Designing a minibinder against a PIN domain-containing protein

This site, on a PIN domain-containing protein from Gammaproteobacteria, mixes several kinds of chemistry. A patch rich in leucine and isoleucine lies beside charged side chains and a loop with exposed backbone groups, and a binder has to suit all of them in a single orientation.

The target sequence: MSGKYLLDTNALIYAIDRKLKLPKGHYAVSVITKMELLSWPQLSQEDEQKLRATLSVLPVIELRQSVQESAIKIRRATSLKLPDSIISATAMVGGYVLVTNDEKLQNRHIGEAMGLDALTEMGTDF

The starting binder, 73 residues long: MTEEEMEKEVRKYKTFEEAVEAGEKLMEELKKKKHTKMTEFLAFFAMQFFQNSADLEIQLRALKELLKIVENV

This is the structural model for those sequences.
């Protein structure tokens, strides 16, 4: 049985940059992550098109009504900033384990969360 | 290669293991070509989730994107 993992933006970038070995699973990102990547300064039109195409290989979970309502409650309960509240809500609504190295987000997330080190330990078993 | 040709290429693999091997060879080909850091990031993005996704449709889409990246360097 394969787990469901939602990586926050920094976790995604770090995993790719460091070529981390991840476990087999169902991976997704929030629309916040899509927006953060596509808003990178100096991103050329050509690179933007490539990034959009590459992002399409993962589910990008939209900010639908259920995520919005969850994010509102999370922000009020936890004092997380809005982007983090949306990422946390996205994981909660979709039933994903939140993967983040941000200690504040990890500690304040109400559902299951783990750091990248824990996730990569699961993937090292070839 | 056209979009249709790329689709045919990635769909010819019969097992996940064959597809992973093809992806690894594509990454080796990319390393031999001059490319930008953004191109490398995007190739590893595709490869990372192609290899590790439990969803076959995502795997095939990711392999197709990897092929597209390597062919267009």

All structures and binding outcomes here are computed, and none has been measured.

At the start, binder helix 3 lays Met38, Phe41, Leu42, Phe45 and Phe49 against a target surface that includes Leu12, Ile16, Trp40, Leu51 and Leu58. The end of that helix and the following loop form backbone hydrogen bonds with target Gly25, while helix 4 rests on target Ala53, Val57 and Pro59. Each variant makes one substitution in the binder and is compared with the baseline, meaning the best design so far.

(1) The Phe45→Arg variant is one to drop, as it is predicted to bind the target far worse. Binder Phe45, on helix 3, nestles among target Leu12, Ile16, Thr54, Leu55 and Leu58. With arginine there, the binder cannot be placed reliably on the target. The likely problem is the cost of burying a charge among mostly hydrocarbon side chains.

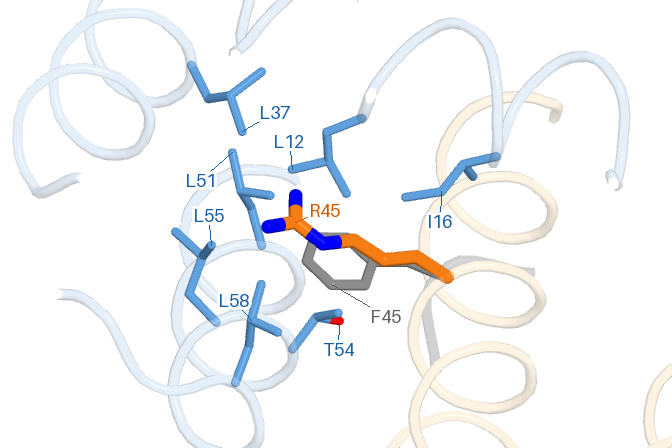
Phe45→Arg near target Leu12, Ile16, Leu55 and Leu58, with the old side chain in gray, the new one in orange and target residues in blue. Throughout, dashed lines are the polar contacts of just the one model drawn; the discussion ignores those that don't recur across predictions.

(2) The predicted effect of Asn52→Leu on affinity is detrimental. Binder Asn52 ends helix 3, lying against target Leu22 and pairing its backbone with target Gly25. Leucine keeps the Leu22 contact and reaches target Tyr27, but neither it nor binder Ala54 now hydrogen-bonds to Gly25. The extra nonpolar contact apparently does not repay the lost backbone pairing.

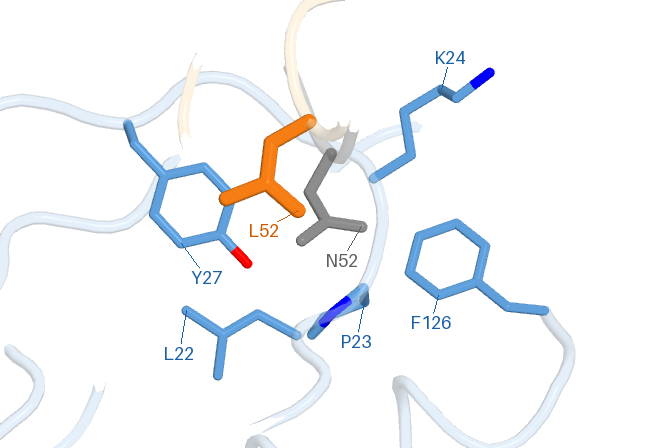
Asn52→Leu beside target Leu22, Pro23, Lys24 and Tyr27.

(3) Against the baseline, Phe45→Tyr is predicted to be far weaker. The packing of binder Phe45 against target Leu12, Ile16 and their neighbors gives way to a complex with no dependable arrangement. Tyrosine adds only a hydroxyl, so together with the arginine result this suggests a pocket that tolerates little extra length or polarity.

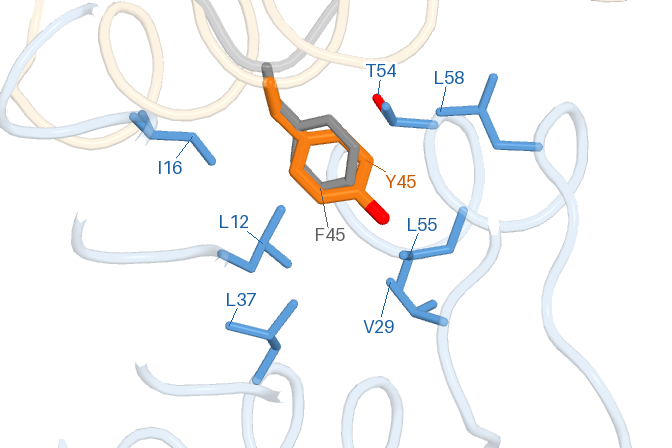
Phe45→Tyr among target Leu12, Ile16, Leu37, Leu55 and Leu58.

(4) Under Ala54→His, the computed affinity moves downward. Binder Ala54, in the loop after helix 3, fits against target Gly25 and His26 and makes a backbone hydrogen bond to the glycine. Histidine leans on target Lys24 instead, and that bond disappears. A small side chain probably lets the backbones approach closely enough to pair.

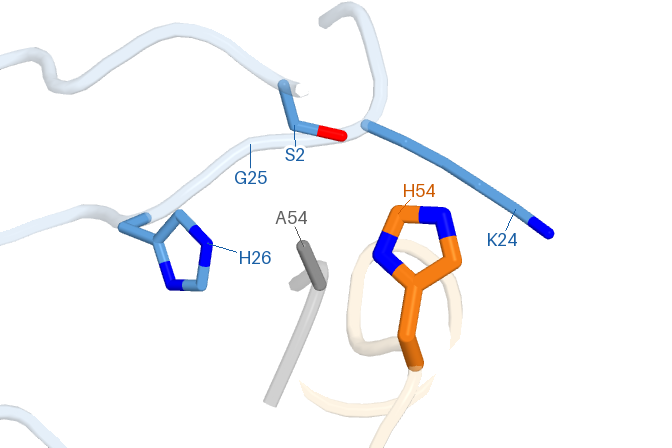
Ala54→His with target Ser2, Lys24, Gly25 and His26.

(5) The Glu40→Val variant is modelled as binding worse and is dropped. Glu40, on binder helix 3, forms a salt bridge with target Lys19, whereas valine makes no lasting contact with the target. Losing the charge pair is the simplest explanation, and valine's modest helix propensity may add to the cost.

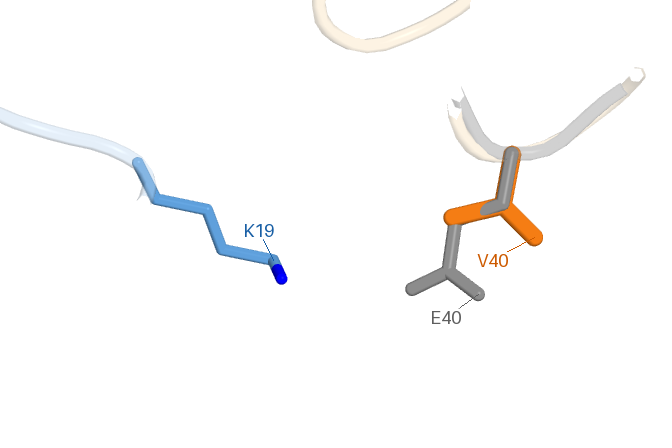
Glu40→Val and target Lys19.

(6) The effect of Ala62→Ser on affinity is expected to be detrimental. The methyl group of Ala62, on binder helix 4, rests on target Val57, which serine only grazes. Binder Phe16 gains contact with target Lys24, but this does not make up the difference. A hydroxyl is presumably a poor partner for the valine side chain.

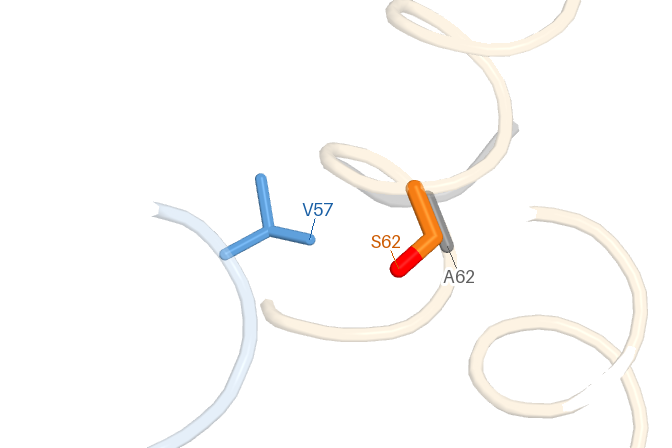
Ala62→Ser next to target Val57.

(7) Compared with the baseline, Thr39→Phe gives much weaker predicted binding. Thr39, on binder helix 3, only brushes target Lys50, yet the phenylalanine variant has no trustworthy docked position. The large ring may crowd this edge of the interface or disturb the binder itself, but the contacts do not settle the cause.

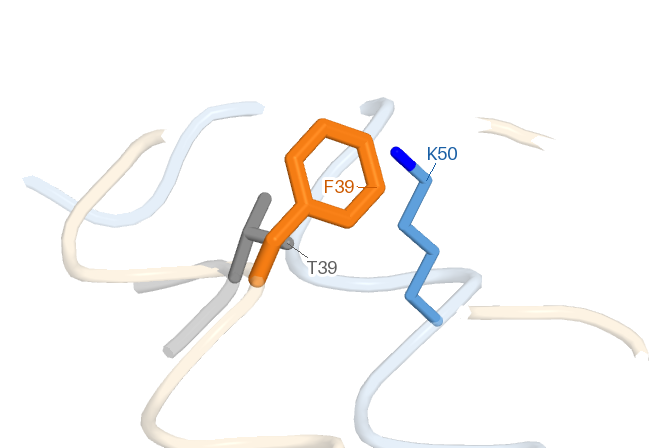
Thr39→Phe near target Lys50.

(8) Under Arg61→Leu, predicted affinity moves upward, and this variant becomes the baseline. Either side chain at this helix 4 position merely skims target Ser56 and Val57. The gains are nearby: binder Ile58 now meets target Val57, and binder Glu65 hydrogen-bonds to target Thr54. Replacing a long, charged side chain with leucine may let helix 4 settle better against the target.

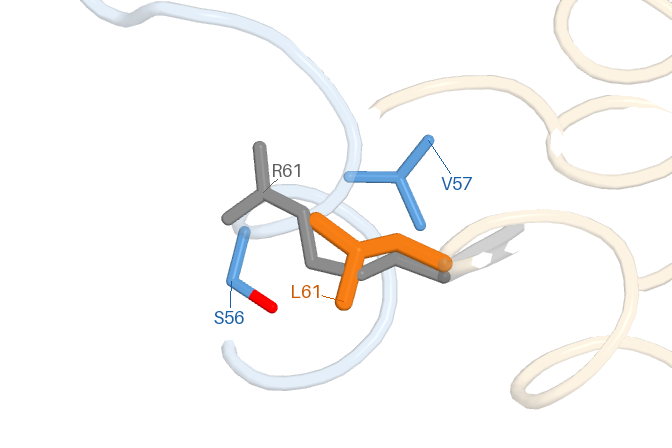
Arg61→Leu alongside target Ser56 and Val57.

(9) The Glu40→Gln variant is a drop, with far worse binding predicted. In this baseline binder Glu40 has only marginal contact with target Lys19, as does glutamine. Contacts shift elsewhere: binder Met38 and Phe45 gain some, while binder Leu42 leaves target Thr54 and binder Ile58 and Ala62 leave target Val57. As with valine, the missing negative charge may matter, though the local contact does not explain so large a loss.

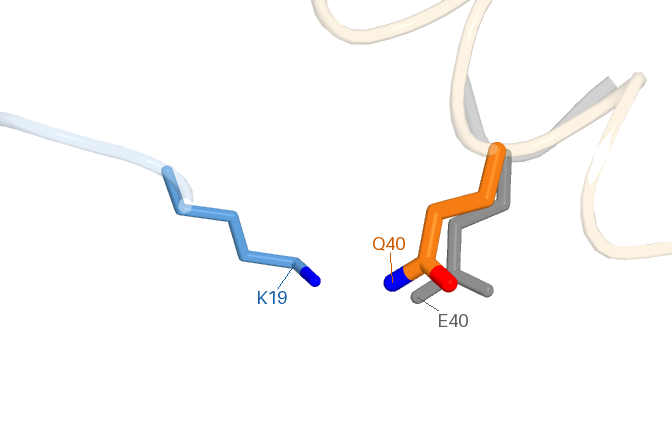
Glu40→Gln and target Lys19.

(10) The computed effect of Asp55→Ser on affinity is strongly detrimental. Asp55, in the binder loop leading to helix 4, hardly reaches target His26, but with serine no convincing complex emerges. So faint a contact explains little. Aspartate often stabilizes turns and the starts of helices, so its role may be to shape the binder.

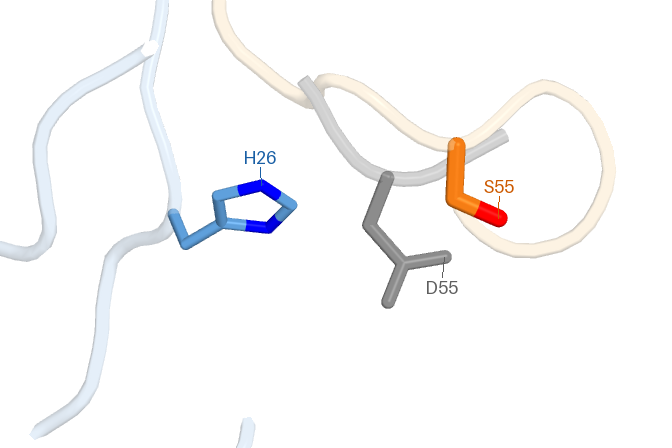
Asp55→Ser near target His26.

(11) Ser53→Ile is predicted to bind far more weakly than the baseline. Ser53 sits in the same binder loop, in glancing contact with target Lys24 and Gly25, and isoleucine leaves the binding mode uncertain. A bulky, β-branched residue may distort the turn between binder Asn52 and Ala54, which both pair with the target backbone.

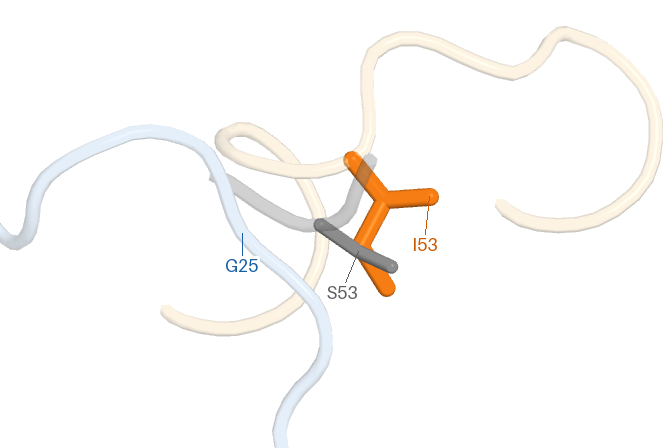
Ser53→Ile beside target Gly25.

(12) Under Phe16→Ile, the modelled affinity falls. Phe16, on binder helix 2, lightly touches target Lys24. Isoleucine has no consistent target contact, and binder Ile58 also loses its hold on target Val57. The ring may offer useful reach toward the lysine, or help keep the binder's helices in position.

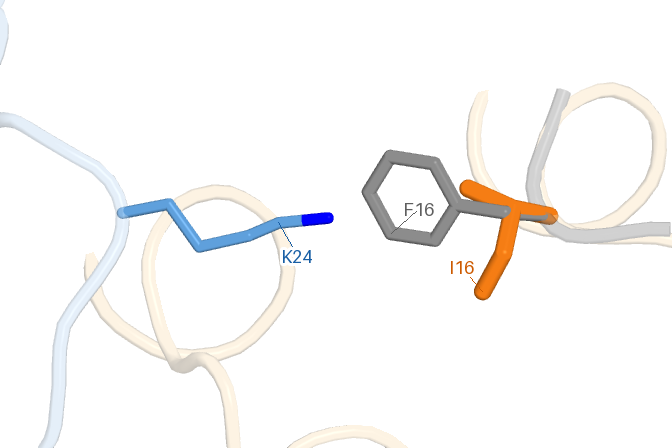
Binder Phe16→Ile near target Lys24.

(13) The Gln48→Phe variant is a keeper, predicted to bind the target better. Gln48, on binder helix 3, hydrogen-bonds to the backbone of target Leu20 and touches target Leu22. Phenylalanine gives up that bond and fits among target Leu7, Leu12, Ala15, Ile16, Leu22 and Tyr27. Binder Asn52 also gains a hydrogen bond to the backbone of target Leu22, although binder Phe41, Leu42 and Phe49 shed some contacts. Filling this hydrophobic pocket appears to outweigh the losses. The baseline is now Gln48→Phe/Arg61→Leu.

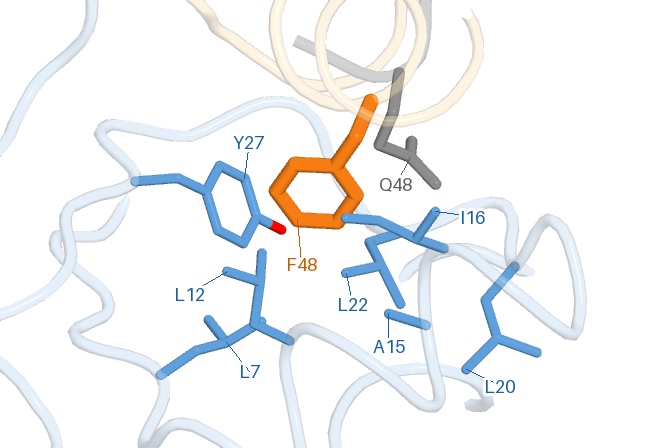
Gln48→Phe among target Leu7, Leu12, Ala15, Ile16, Leu22 and Tyr27.

(14) The effect of Leu42→Ile on predicted affinity is detrimental. Leu42, on binder helix 3, lies against target Lys50 and Leu51. Isoleucine keeps these and adds target Asp47, while binder Thr36 and Thr39 form new hydrogen bonds nearby. Farther off, binder Asn52 loses its bond to target Leu22, and binder Glu65 its bond to target Thr54. The new bonds may be worth little, since surface groups can bond to water just as well.

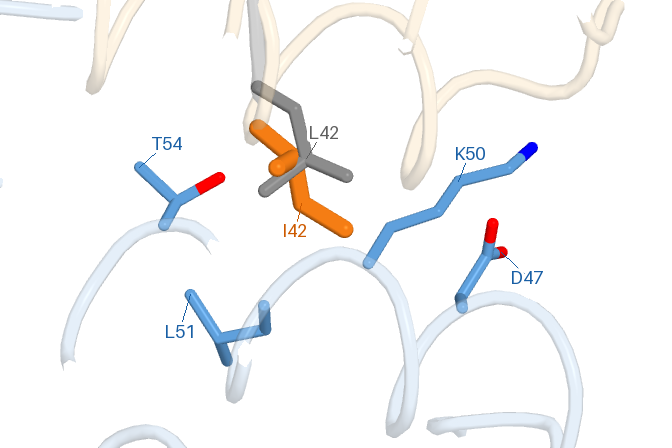
Leu42→Ile with target Asp47, Lys50, Leu51 and Thr54.

(15) Against the baseline, Phe44→Ile is computed to be far weaker. Phe44, on binder helix 3, lies along target Lys19, and isoleucine contacts both that lysine and target Ile16. One turn away, however, binder Phe48 loses target Leu12 and Tyr27, and binder Asn52 loses its hydrogen bond to target Leu22. Despite some gains elsewhere, the branched side chain seems to seat the helix less favorably.

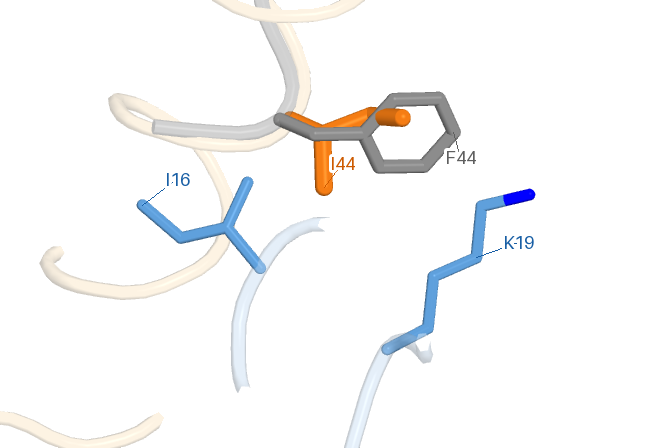
Phe44→Ile beside target Ile16 and Lys19.

(16) Under Phe44→Tyr, expected affinity moves sharply downward. Tyrosine rests on target Lys19 just as phenylalanine does, and no other contact changes, so the contacts do not account for the result. One possibility is that the hydroxyl loses water without finding a new partner.

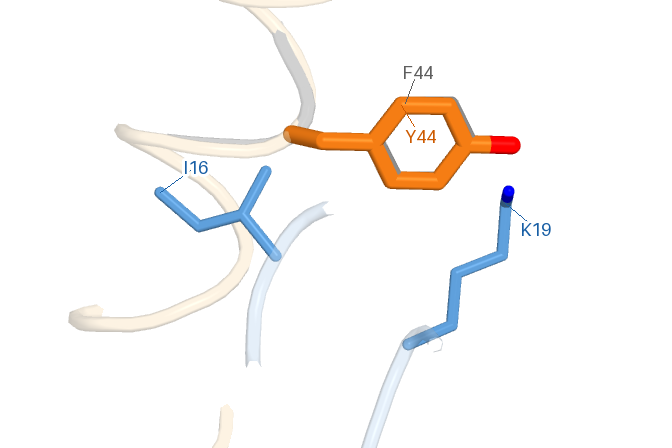
Phe44→Tyr beside target Ile16 and Lys19.

(17) The Phe48→Trp variant is predicted to bind far worse and is dropped. Tryptophan retains most of the pocket contacts of binder Phe48 and adds a hydrogen bond to the backbone of target Leu20. It loses target Leu12, though, and binder Phe49 comes off target Pro59. The larger ring probably fits less well. Glutamine makes a bond to Leu20 too, which suggests that fit matters more here than that bond does.

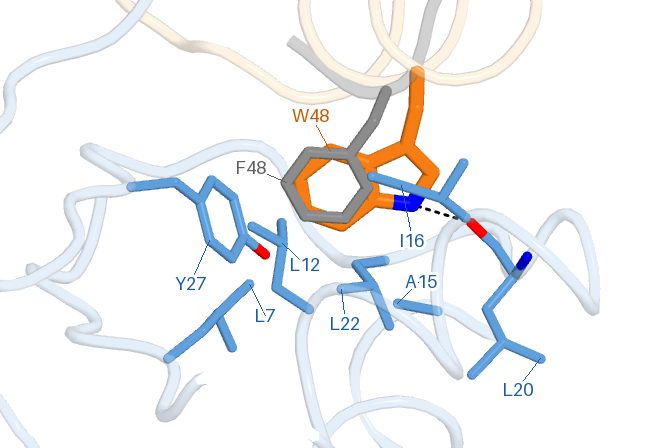
Phe48→Trp among target Leu7, Leu12, Ile16, Leu20, Leu22 and Tyr27.

(18) The predicted effect of Phe49→Ile on affinity is beneficial. Phe49, on binder helix 3, contacts target Tyr27, Leu58 and Pro59, whereas isoleucine sits on target Val57 and Leu58. Binder Phe45 now reaches target Leu51, and binder Leu61 closes onto target Val57. Binder Phe48 loses target Tyr27, and binder Glu65 trades target Thr54 and Val57 for Ala53. The smaller side chain may let its neighbors fit more snugly. This substitution joins the baseline.

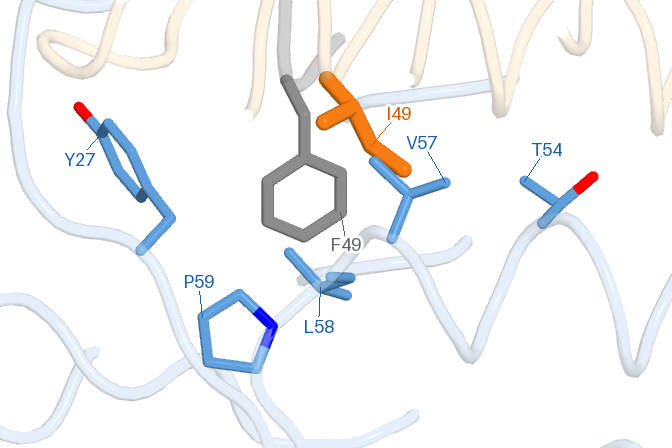
Phe49→Ile with target Tyr27, Val57, Leu58 and Pro59.

(19) Leu42→Ile, set against the baseline that now carries Ile49, is predicted to be weaker. As before, isoleucine adds target Asp47 to the contacts with target Lys50 and Leu51, and binder Thr36 and Thr39 gain hydrogen bonds. No contact is lost this time, so the bonds broken in variant 14 are unlikely to be the whole explanation. Leucine's shape or its greater helix propensity could account for both results.

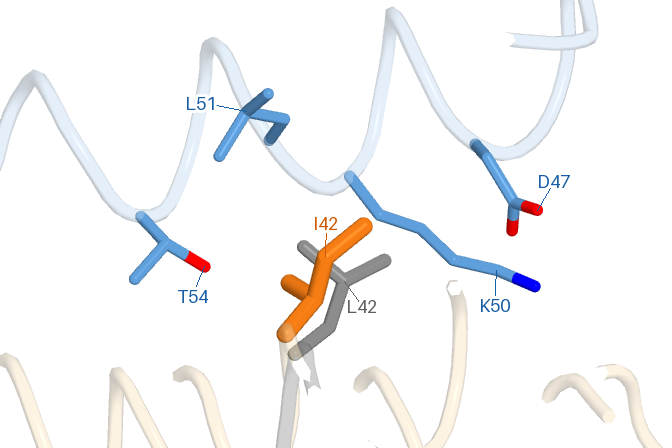
Leu42→Ile near target Asp47, Lys50, Leu51 and Thr54.

The best design overall is Gln48→Phe/Phe49→Ile/Arg61→Leu. Its interface is modelled with confidence, and it is predicted to bind far better than the starting binder.

Its sequence: MTEEEMEKEVRKYKTFEEAVEAGEKLMEELKKKKHTKMTEFLAFFAMFIFQNSADLEIQLLALKELLKIVENV

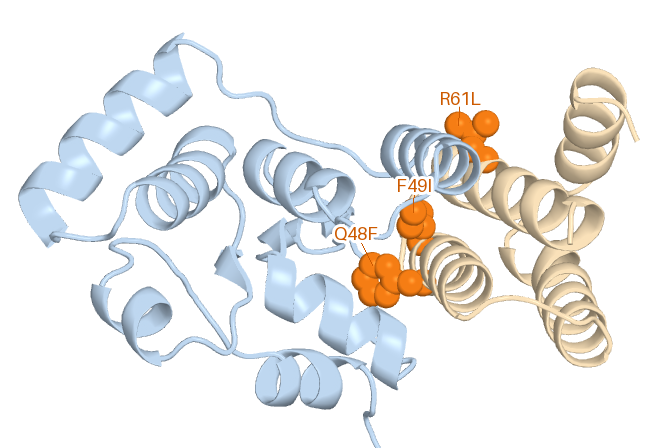
The whole final complex, with the target in pale blue, the binder in pale orange and the side chains that differ from the start as orange spheres.

For this target, the predictions favor a closely fitted hydrophobic face on binder helix 3. Phenylalanine suits binder positions 45 and 48, both against target Leu12 and Ile16, and position 44, along target Lys19. Tyrosine at 44 or 45 and tryptophan at 48 are heavily disfavored, so being aromatic is not enough. Isoleucine is preferred to phenylalanine at 49, but loses to phenylalanine at 44 and to leucine at 42. Binder Met38 and Phe41 complete this face, though no variant tests them.

Around that core, the predictions favor nonpolar side chains facing target Val57, with leucine at binder position 61 and alanine at 62. They also favor keeping binder Glu40 near target Lys19, binder Phe16 near target Lys24, and the compact turn from binder Asn52 to Asp55 that pairs with target Gly25. The things to avoid are charge or polarity in the pocket around binder position 45, bulky side chains at binder positions 39, 53 and 54, and extra contacts that come at the expense of the backbone pairing or the fit of the core.